# A nanobody on a DUF6883 domain: working through the interface swap by swap

The target is a DUF6883 domain-containing protein from Nostocales, an order of cyanobacteria. The binder is a nanobody, a single antibody domain that reaches its target mostly through three loops (CDR1, CDR2 and CDR3). Nothing here was measured: the structures and the binding outcomes alike are computed predictions.

Target sequence: MKLPNPECAIVEIDKIAGYCLNPEHPEGKHKARVFKSALDLDLDDAEELQAILLQAVVNYDAIPGKRNPYGQKYIIDFPLNRSDKQAIIQSVWIVLNNEGFPRLVTCYVI

Starting nanobody: QVKLQESGGGLVQPGESLTLSCAVSVRGFGDFPVGWYRQAPGKQREMVASIYFVHLTTYLDSVKGRFTVSRDNTKNTVKLQMNSLKPEDTAIYYCNAINLFTDPDYDYWGQGTQVTVSS

The predicted pose of the binder on its target:
Amino acid sequence: MKLPNPECAIVEIDKIAGYCLNPEHPEGKHKARVFKSALDLDLDDAEELQAILLQAVVNYDAIPGKRNPYGQKYIIDFPLNRSDKQAIIQSVWIVLNNEGFPRLVTCYVI
Amino acid sequence: QVKLQESGGGLVQPGESLTLSCAVSVRGFGDFPVGWYRQAPGKQREMVASIYFVHLTTYLDSVKGRFTVSRDNTKNTVKLQMNSLKPEDTAIYYCNAINLFTDPDYDYWGQGTQVTVSS
Repeated sequence: MKLPNPECAIVEIDKIAGYCLNPEHPEGKHKARVFKSALDLDLDDAEELQAILLQAVVNYDAIPGKRNPYGQKYIIDFPLNRSDKQAIIQSVWIVLNNEGFPRLVTCYVI
Repeated sequence: QVKLQESGGGLVQPGESLTLSCAVSVRGFGDFPVGWYRQAPGKQREMVASIYFVHLTTYLDSVKGRFTVSRDNTKNTVKLQMNSLKPEDTAIYYCNAINLFTDPDYDYWGQGTQVTVSS
């Protein structure tokens, strides 16, 4: 199934640059390393990854995760080809209780 | 291991202010949503305020305009500024953090801090 209002999805650039692609983040640095090795994506590519995730939420089906006090989680796995490299991206999204659109929680190469 | 420690509770007069603080002992703290909950005697625990990311805040309707939640990721703390306190704000206040990166989610609770507003 598709997420609700996927065209209204929000991917905050600070989440991408501050965590997912941040080689200095204490928890996210391993994710950043894998993005670089698997897809040649690094911090300078944060806006590109943001655009990729905004397309993915529109184009791929989601699997519902657990509900929590803040909202309903969803998982979208999608393939990404970049130059001559390919990987699968797992993206985690939440639809907050007071909203009707998805927000990116995190993403990483699997 | 994630630990939460509340502080700042106490006894105050109506109209006064208190600042509650929640110290969160986890690296990457800024990625965890944090909520303040309260439980009054004989009532169910209710979410009073929450902060997700740096700026996404929510408030219980009865505290909007009086309470402000904020976070300081350099000090791993979340604060609840409570202004214009009323007797009905009397409760034990708890902080809660949820690690959304796992499936299922893990949530973490503090032990609570008492806030008493004299009637």

Residues are numbered straight along each chain, not by an antibody scheme.

In the starting model, the target's Tyr70 sits in the middle of things. From the binder, Pro33 in CDR1, Met47 in the framework, Ser50 in CDR2 and Ile98 in CDR3 all rest against it, and the backbone of Gly35 hydrogen-bonds to it. Ile98 also meets the target's Pro69. To one side, binder Tyr52 covers target Leu96 and binder Phe101 meets target Tyr19. On the other, binder Asp105 hydrogen-bonds to target Asn68 and forms a salt bridge with target Lys73, which also takes a hydrogen bond from or to the backbone of binder Thr102.

Each round below is judged against the best design so far.

## CDR1 against Tyr70

The opening round is Val34Leu. Val34 is a CDR1 residue with only a faint contact to target Tyr70. Provided Val34Leu is present, the binder's hold on the target is predicted to loosen, so Val34 stays. The model offers no trustworthy placement for Leu34, so the contacts don't explain the drop. Perhaps the slightly larger side chain crowds its surroundings.

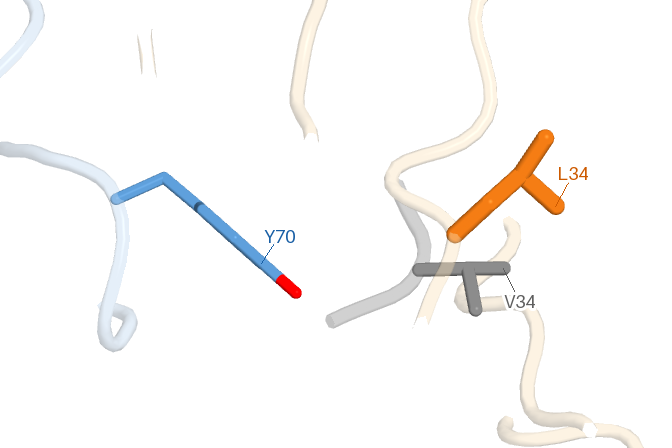
Close-up of Val34Leu near target Tyr70, with the old side chain in gray, the new one in orange and the target residue in blue. Only one of the repeated predictions is pictured each time, with dashes for its possible hydrogen bonds; a bond that most other predictions lack is treated as absent in the text.

Next comes Pro33Ala, also in CDR1, where the proline lies against target Tyr70. Tagged Pro33Ala, the binder is now predicted to bind the target more readily, and the swap is carried forward. Ala33 still touches Tyr70, but the whole pose shifts. Binder Tyr52 moves from target Leu96 to Tyr70, Phe53 takes up Leu96, and Leu100 joins in on Tyr70. The Gly35 backbone hydrogen bond disappears. The smaller residue probably lets the binder settle differently, with the new CDR2 and CDR3 contacts outweighing the lost bond.

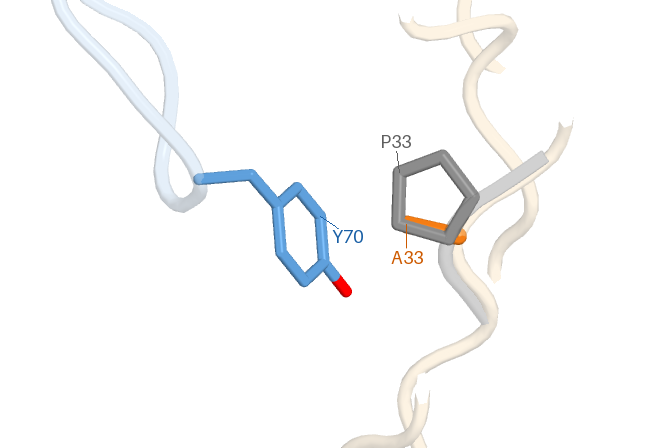
Close-up of Pro33Ala near target Tyr70, with the old binder laid onto the new pose.

## Position 98 and the neighboring Gly35

Ile98Phe is in CDR3. In the shifted pose, Ile98 lies against target Asn68 and Tyr70. Here Ile98Phe is predicted to raise binding, and it joins the best design so far. Phe98 keeps both contacts and adds target Pro69, while binder Tyr52 regains Leu96. A broad aromatic ring likely covers this mostly flat, greasy patch more fully than isoleucine does.

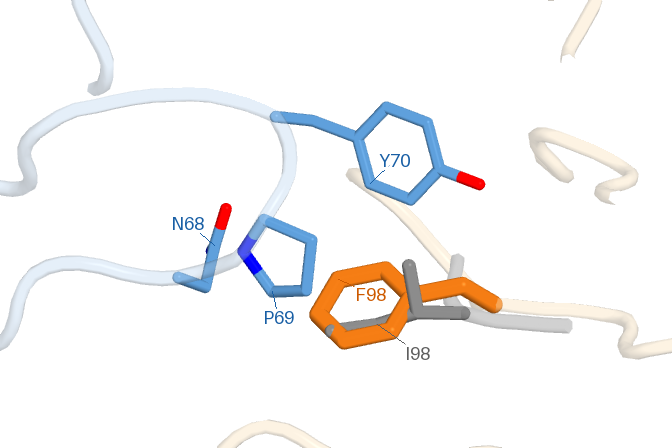
Close-up of Ile98Phe with target Asn68, Pro69 and Tyr70.

Gly35Met puts a long side chain where CDR1 had none. Gly35 makes only light contact with target Tyr70 at this stage. Record for Gly35Met: the predicted outcome is a large loss of affinity, and the glycine is kept. Met35 has no reliable modelled position, so its contacts can't be read. The likely trouble is size, since glycine leaves room that methionine would fill.

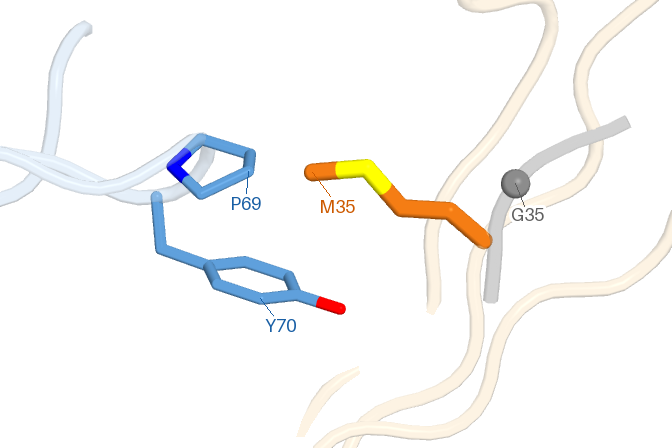
Close-up of Gly35Met with target Pro69 and Tyr70.

## The tip of CDR3

Phe101Asp trades a large aromatic for a small acid. The backbone of Phe101 hydrogen-bonds to target Lys15. Provided Phe101Asp is present, the binder's hold is predicted to loosen, and Phe101 stays. The pose moves again: Asp101 only grazes target Lys15, Tyr19, Lys31, Val105 and Thr106. The Gly35 backbone bond to Tyr70 returns, but binder Tyr52 loses Tyr70 and its hydrogen bond to target Asn98, and binder Phe53 loses Leu96. Those CDR2 losses are the likeliest reason. Opposite charges near Lys15 and Lys31 don't make up for them, and no salt bridge appears.

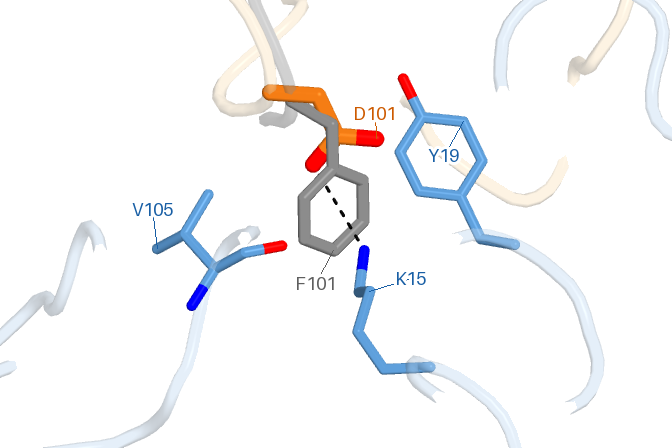
Close-up of Phe101Asp with target Lys15, Tyr19 and Val105, the old binder laid onto the new pose.

Leu100Pro/Phe101Tyr changes two neighbors in CDR3. Leu100 packs against target Tyr70, and the Phe101 backbone bonds to target Lys15. Tagged Leu100Pro/Phe101Tyr, the binder is now predicted to bind the target far less readily, so neither swap is kept. Neither new residue is placed with confidence. Proline stiffens a backbone, which could disturb the loop, but the two swaps came together and the blame can't be divided.

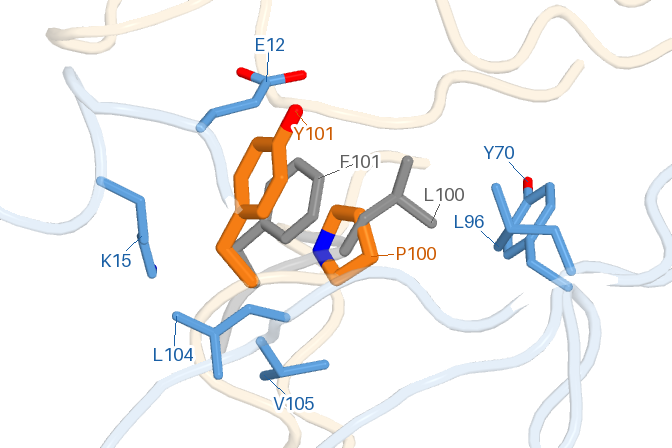
Close-up of Leu100Pro/Phe101Tyr with target Glu12, Lys15, Tyr70, Leu96, Leu104 and Val105, the variant laid onto the earlier design's pose.

Pro104Ala is a little further along CDR3, where the proline just brushes target Lys73. Here Pro104Ala is predicted to lower binding sharply, and the proline stays. The model can't settle on a position for Ala104. So slight a contact can't account for so large a drop; more likely, proline's rigidity helps hold the loop in shape for its neighbors.

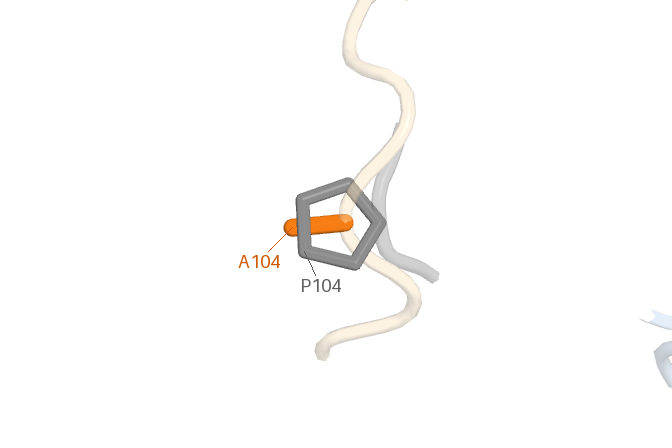
Close-up of Pro104Ala, where no target residue is close enough to be drawn.

## Ser50 in CDR2, and position 98 again

Ser50Arg replaces a small CDR2 residue that sits against target Tyr70. Record for Ser50Arg: the predicted outcome is a large loss of affinity, and Ser50 remains. Arg50 gets no dependable pose. Arginine is much longer than serine and carries a charge, so it probably doesn't fit where the serine was tucked.

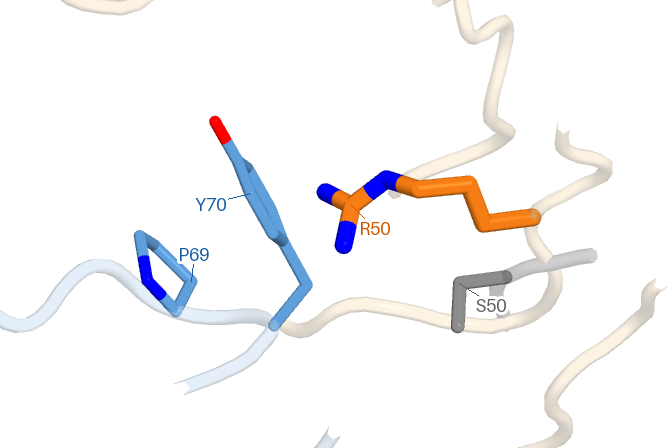
Close-up of Ser50Arg with target Pro69 and Tyr70.

Phe98Asp tests an acid at the CDR3 position that now covers target Asn68, Pro69 and Tyr70. Provided Phe98Asp is present, the binder's hold is predicted to loosen greatly, and Phe98 stays. Where Asp98 would sit is left uncertain. A small charged group is a poor substitute for an aromatic ring against proline and tyrosine, which is the likely reason.

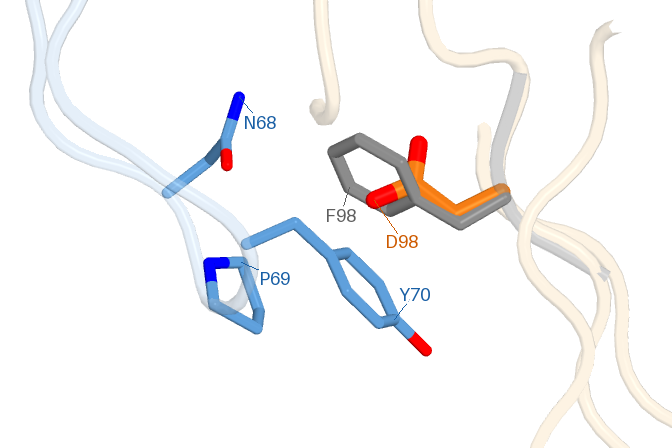
Close-up of Phe98Asp with target Asn68, Pro69 and Tyr70, the variant laid onto the earlier design's pose.

Phe98Val keeps the same position greasy but makes it smaller, again starting from contacts with target Asn68, Pro69 and Tyr70. Tagged Phe98Val, the binder is now predicted to bind the target less readily, and Phe98 stays. Val98 holds on to Tyr70 but lets go of Asn68 and Pro69. The lost coverage fits the drop: here size seems to matter as well as greasiness.

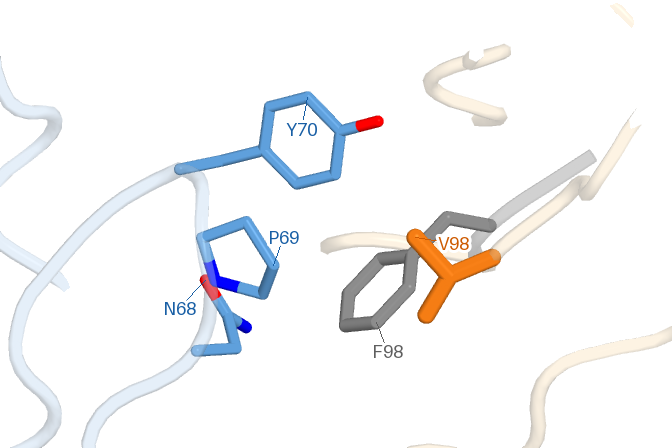
Close-up of Phe98Val with target Asn68, Pro69 and Tyr70.

## Leu100 and the acid at 103

Thr58Ser/Leu100Trp pairs a CDR2 swap with a CDR3 one. Thr58 lightly touches target Asn98, while Leu100 packs on target Tyr70. Here Thr58Ser/Leu100Trp is predicted to lower binding sharply, and both original residues stay. The model commits to no position for either new side chain. Threonine to serine is a small change and leucine to tryptophan a big one, but this round alone can't say which matters.

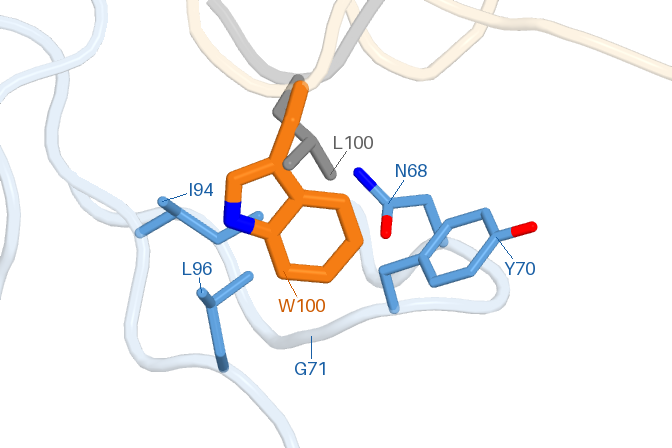
Close-up of Leu100Trp from this pair, with target Asn68, Tyr70, Gly71, Ile94 and Leu96, the variant laid onto the earlier design's pose.

Leu100Trp now comes alone, with Leu100 still against target Tyr70. Record for Leu100Trp: the predicted outcome is a large loss of affinity, and Leu100 stays. Trp100 has no convincing pose. The tryptophan is therefore enough by itself to do the damage, probably because it is too bulky for leucine's place. What Thr58Ser does remains unknown.

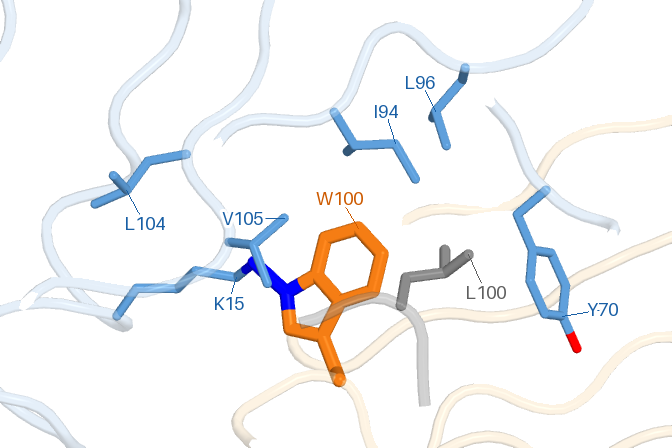
Close-up of Leu100Trp with target Lys15, Tyr70, Ile94, Leu96, Leu104 and Val105.

Asp103Glu lengthens an acid in CDR3. Asp103 forms a salt bridge with target Lys73 and rests on target Val92. Provided Asp103Glu is present, the binder's hold is predicted to tighten, and Glu103 is carried forward. Both contacts are the same as before, so the contact list doesn't explain the gain. Glutamate's extra length may simply let the charge and the greasy part of the chain sit more comfortably.

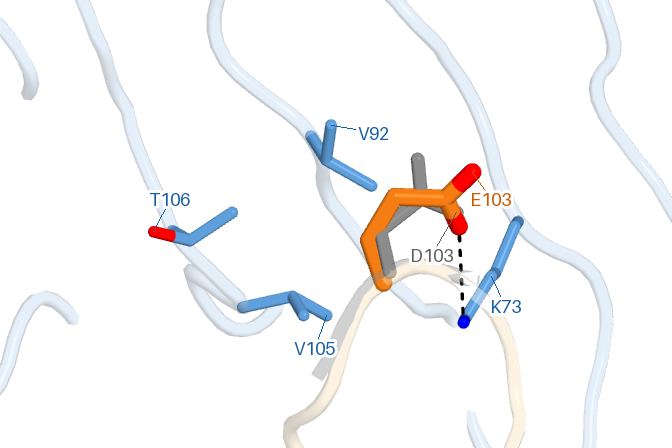
Close-up of Asp103Glu with target Lys73, Val92, Val105 and Thr106.

## CDR1 revisited

Ala33Ser adds a single hydroxyl to the CDR1 residue lying against target Tyr70. Tagged Ala33Ser, the binder is now predicted to bind the target far less readily, and Ala33 stays. There is no firm placement for Ser33. Serine is nearly as small as alanine, so polarity is the likelier problem: the hydroxyl may be left without a partner.

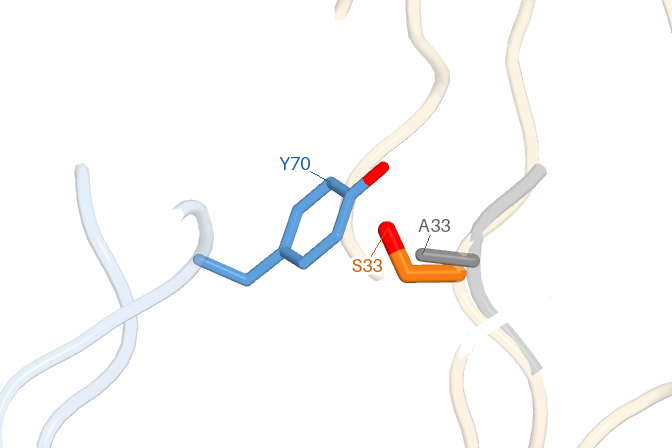
Close-up of Ala33Ser near target Tyr70, with the variant laid onto the earlier design's pose.

Val34Leu returns, this time in the improved background, where Val34 still only grazes target Tyr70. Here Val34Leu is again predicted to lower binding, and the valine stays. Leu34 is now placed, with the same faint touch on Tyr70, so the interface contacts give no explanation. Crowding by the larger side chain remains a reasonable guess.

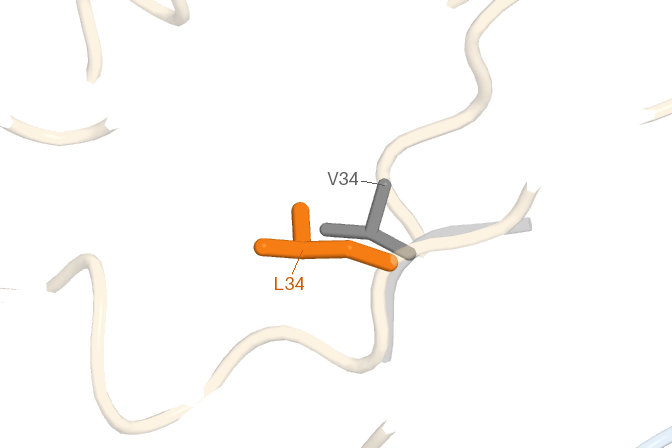
Close-up of Val34Leu, where no target residue is close enough to be drawn.

## CDR2 and CDR3 together

Phe53Tyr/Glu103Ile spans two loops. Phe53 packs on target Leu96 and Arg103, while binder Glu103 bridges to target Lys73 and rests on target Val92. Record for Phe53Tyr/Glu103Ile: the predicted outcome is a large loss of affinity, and neither swap is kept. Tyr53 gains hydrogen bonds to target Glu12 and Arg103, and binder Phe101 reaches target Val105. Ile103 keeps Val92 but not the salt bridge, and binder Tyr52 lets go of Tyr70. Losing the charge pair with Lys73 is a plausible cause, though the two swaps aren't separated.

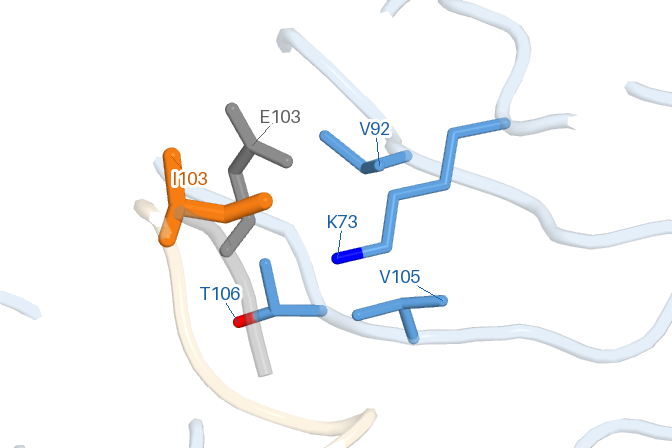
Close-up of Glu103Ile with target Lys73, Val92, Val105 and Thr106.

Thr102Val/Asp105Tyr works on the same side of CDR3. The Thr102 backbone hydrogen-bonds to target Lys73. Asp105 pairs with Lys73 too, and both hydrogen-bonds to and packs on target Asn68. Provided Thr102Val/Asp105Tyr is present, the binder's hold is predicted to loosen greatly, and both originals stay. The model is unsure of both new residues. Tyrosine can't supply the negative charge that faces Lys73, which may be the main cost, but valine's share is unknown.

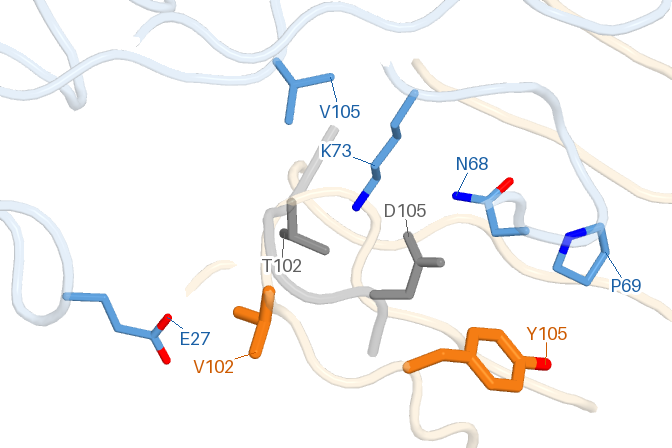
Close-up of Thr102Val/Asp105Tyr with target Glu27, Asn68, Pro69, Lys73 and Val105.

## The edges of CDR1 and CDR2

Gly30Asn/Tyr52Thr joins a CDR1 residue with no steady contact to the target and a CDR2 tyrosine that packs on target Tyr70. Tagged Gly30Asn/Tyr52Thr, the binder is now predicted to bind the target more readily, and both swaps are carried forward. Asn30 still has no steady contact, and Thr52 only skims Tyr70. Elsewhere, the Gly35 backbone bond to Tyr70 comes back, binder Leu56 packs on target Glu99, and binder Leu100 reaches target Leu96. In exchange, binder Phe53 leaves Leu96 and binder Phe101 leaves target Arg103. Trimming the bulky tyrosine may let the neighboring contacts rearrange, but the gain belongs to the pair.

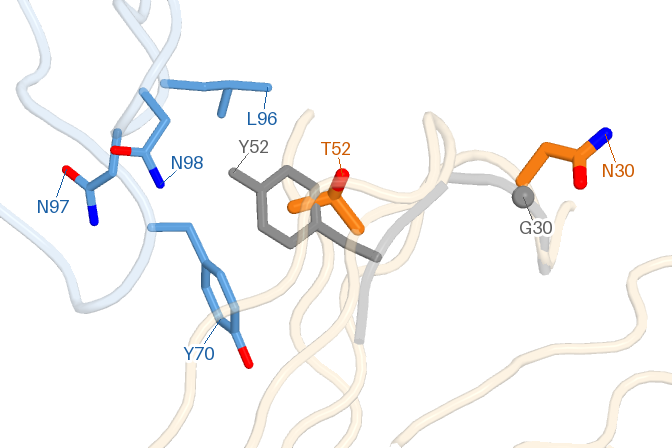
Close-up of Gly30Asn/Tyr52Thr with target Tyr70, Leu96, Asn97 and Asn98.

Gly35Arg/Phe98Asp strikes at both sides of target Tyr70: the Gly35 backbone bonds to it, and Phe98 covers it along with target Asn68 and Pro69. Here Gly35Arg/Phe98Asp is predicted to lower binding sharply, and the best design so far stands. Neither new side chain is confidently placed. Phe98Asp was already costly alone, so the arginine's own effect can't be read from this pair, though its bulk is unlikely to suit glycine's spot.

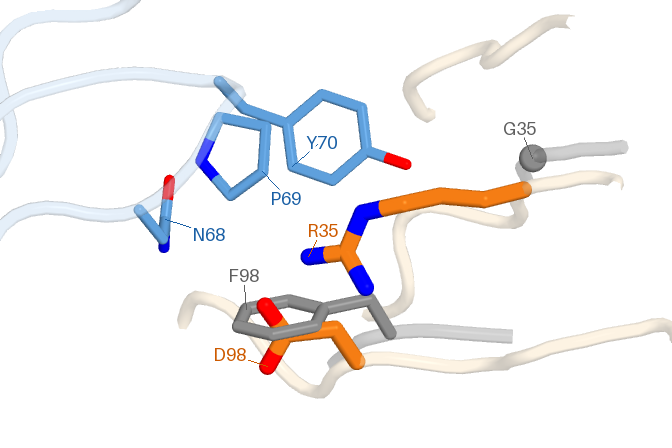
Close-up of Gly35Arg/Phe98Asp with target Asn68, Pro69 and Tyr70.

## What this target wants from a binder

The overall best design carries Gly30Asn, Pro33Ala, Tyr52Thr, Ile98Phe and Asp103Glu, and is predicted to bind far better than the starting nanobody.

Final nanobody: QVKLQESGGGLVQPGESLTLSCAVSVRGFNDFAVGWYRQAPGKQREMVASITFVHLTTYLDSVKGRFTVSRDNTKNTVKLQMNSLKPEDTAIYYCNAFNLFTEPDYDYWGQGTQVTVSS

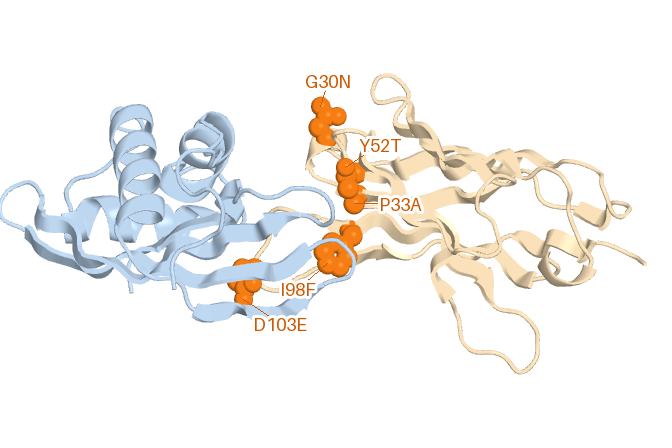
The whole final complex, target in pale blue and binder in pale orange, with the side chains that differ from the start shown as orange spheres.

The predictions favor building around target Tyr70. Close to it, the binder does best with small residues: alanine at 33, glycine at 35 and serine at 50. Position 33 also seems to want no polar group, and the bulky swaps tried at 35 and 50 look costly, though arginine at 35 was only tried with a second change. Valine suits 34 better than leucine in both backgrounds.

Position 98 is where a large aromatic pays. Phenylalanine covers Asn68, Pro69 and Tyr70; isoleucine and valine look weaker, and aspartate much weaker. Position 100 favors leucine, which reaches Tyr70 and Leu96, while tryptophan is too much. Proline there did badly only alongside another swap, so its own cost is open.

Target Lys73 calls for negative charge. Glutamate at 103 and aspartate at 105 both pair with it, and glutamate is favored over aspartate at 103. Replacing either acid with an uncharged residue went badly, but always with a second swap present. Proline at 104 is worth keeping, even though it barely meets the target itself.

Around the edges, phenylalanine at 101 is favored over aspartate and in the final model packs on target Lys15 and Leu104. Binder Asp31 also forms a salt bridge with Lys15, Phe53 packs on Arg103, and Leu56 on Glu99. Threonine at 52 and asparagine at 30 are favored as a pair; which one helps is unresolved.

In short, the predictions favor small residues around Tyr70, one broad aromatic at 98 and acids facing Lys73. They disfavor extra bulk in the tight spots and charge at position 98.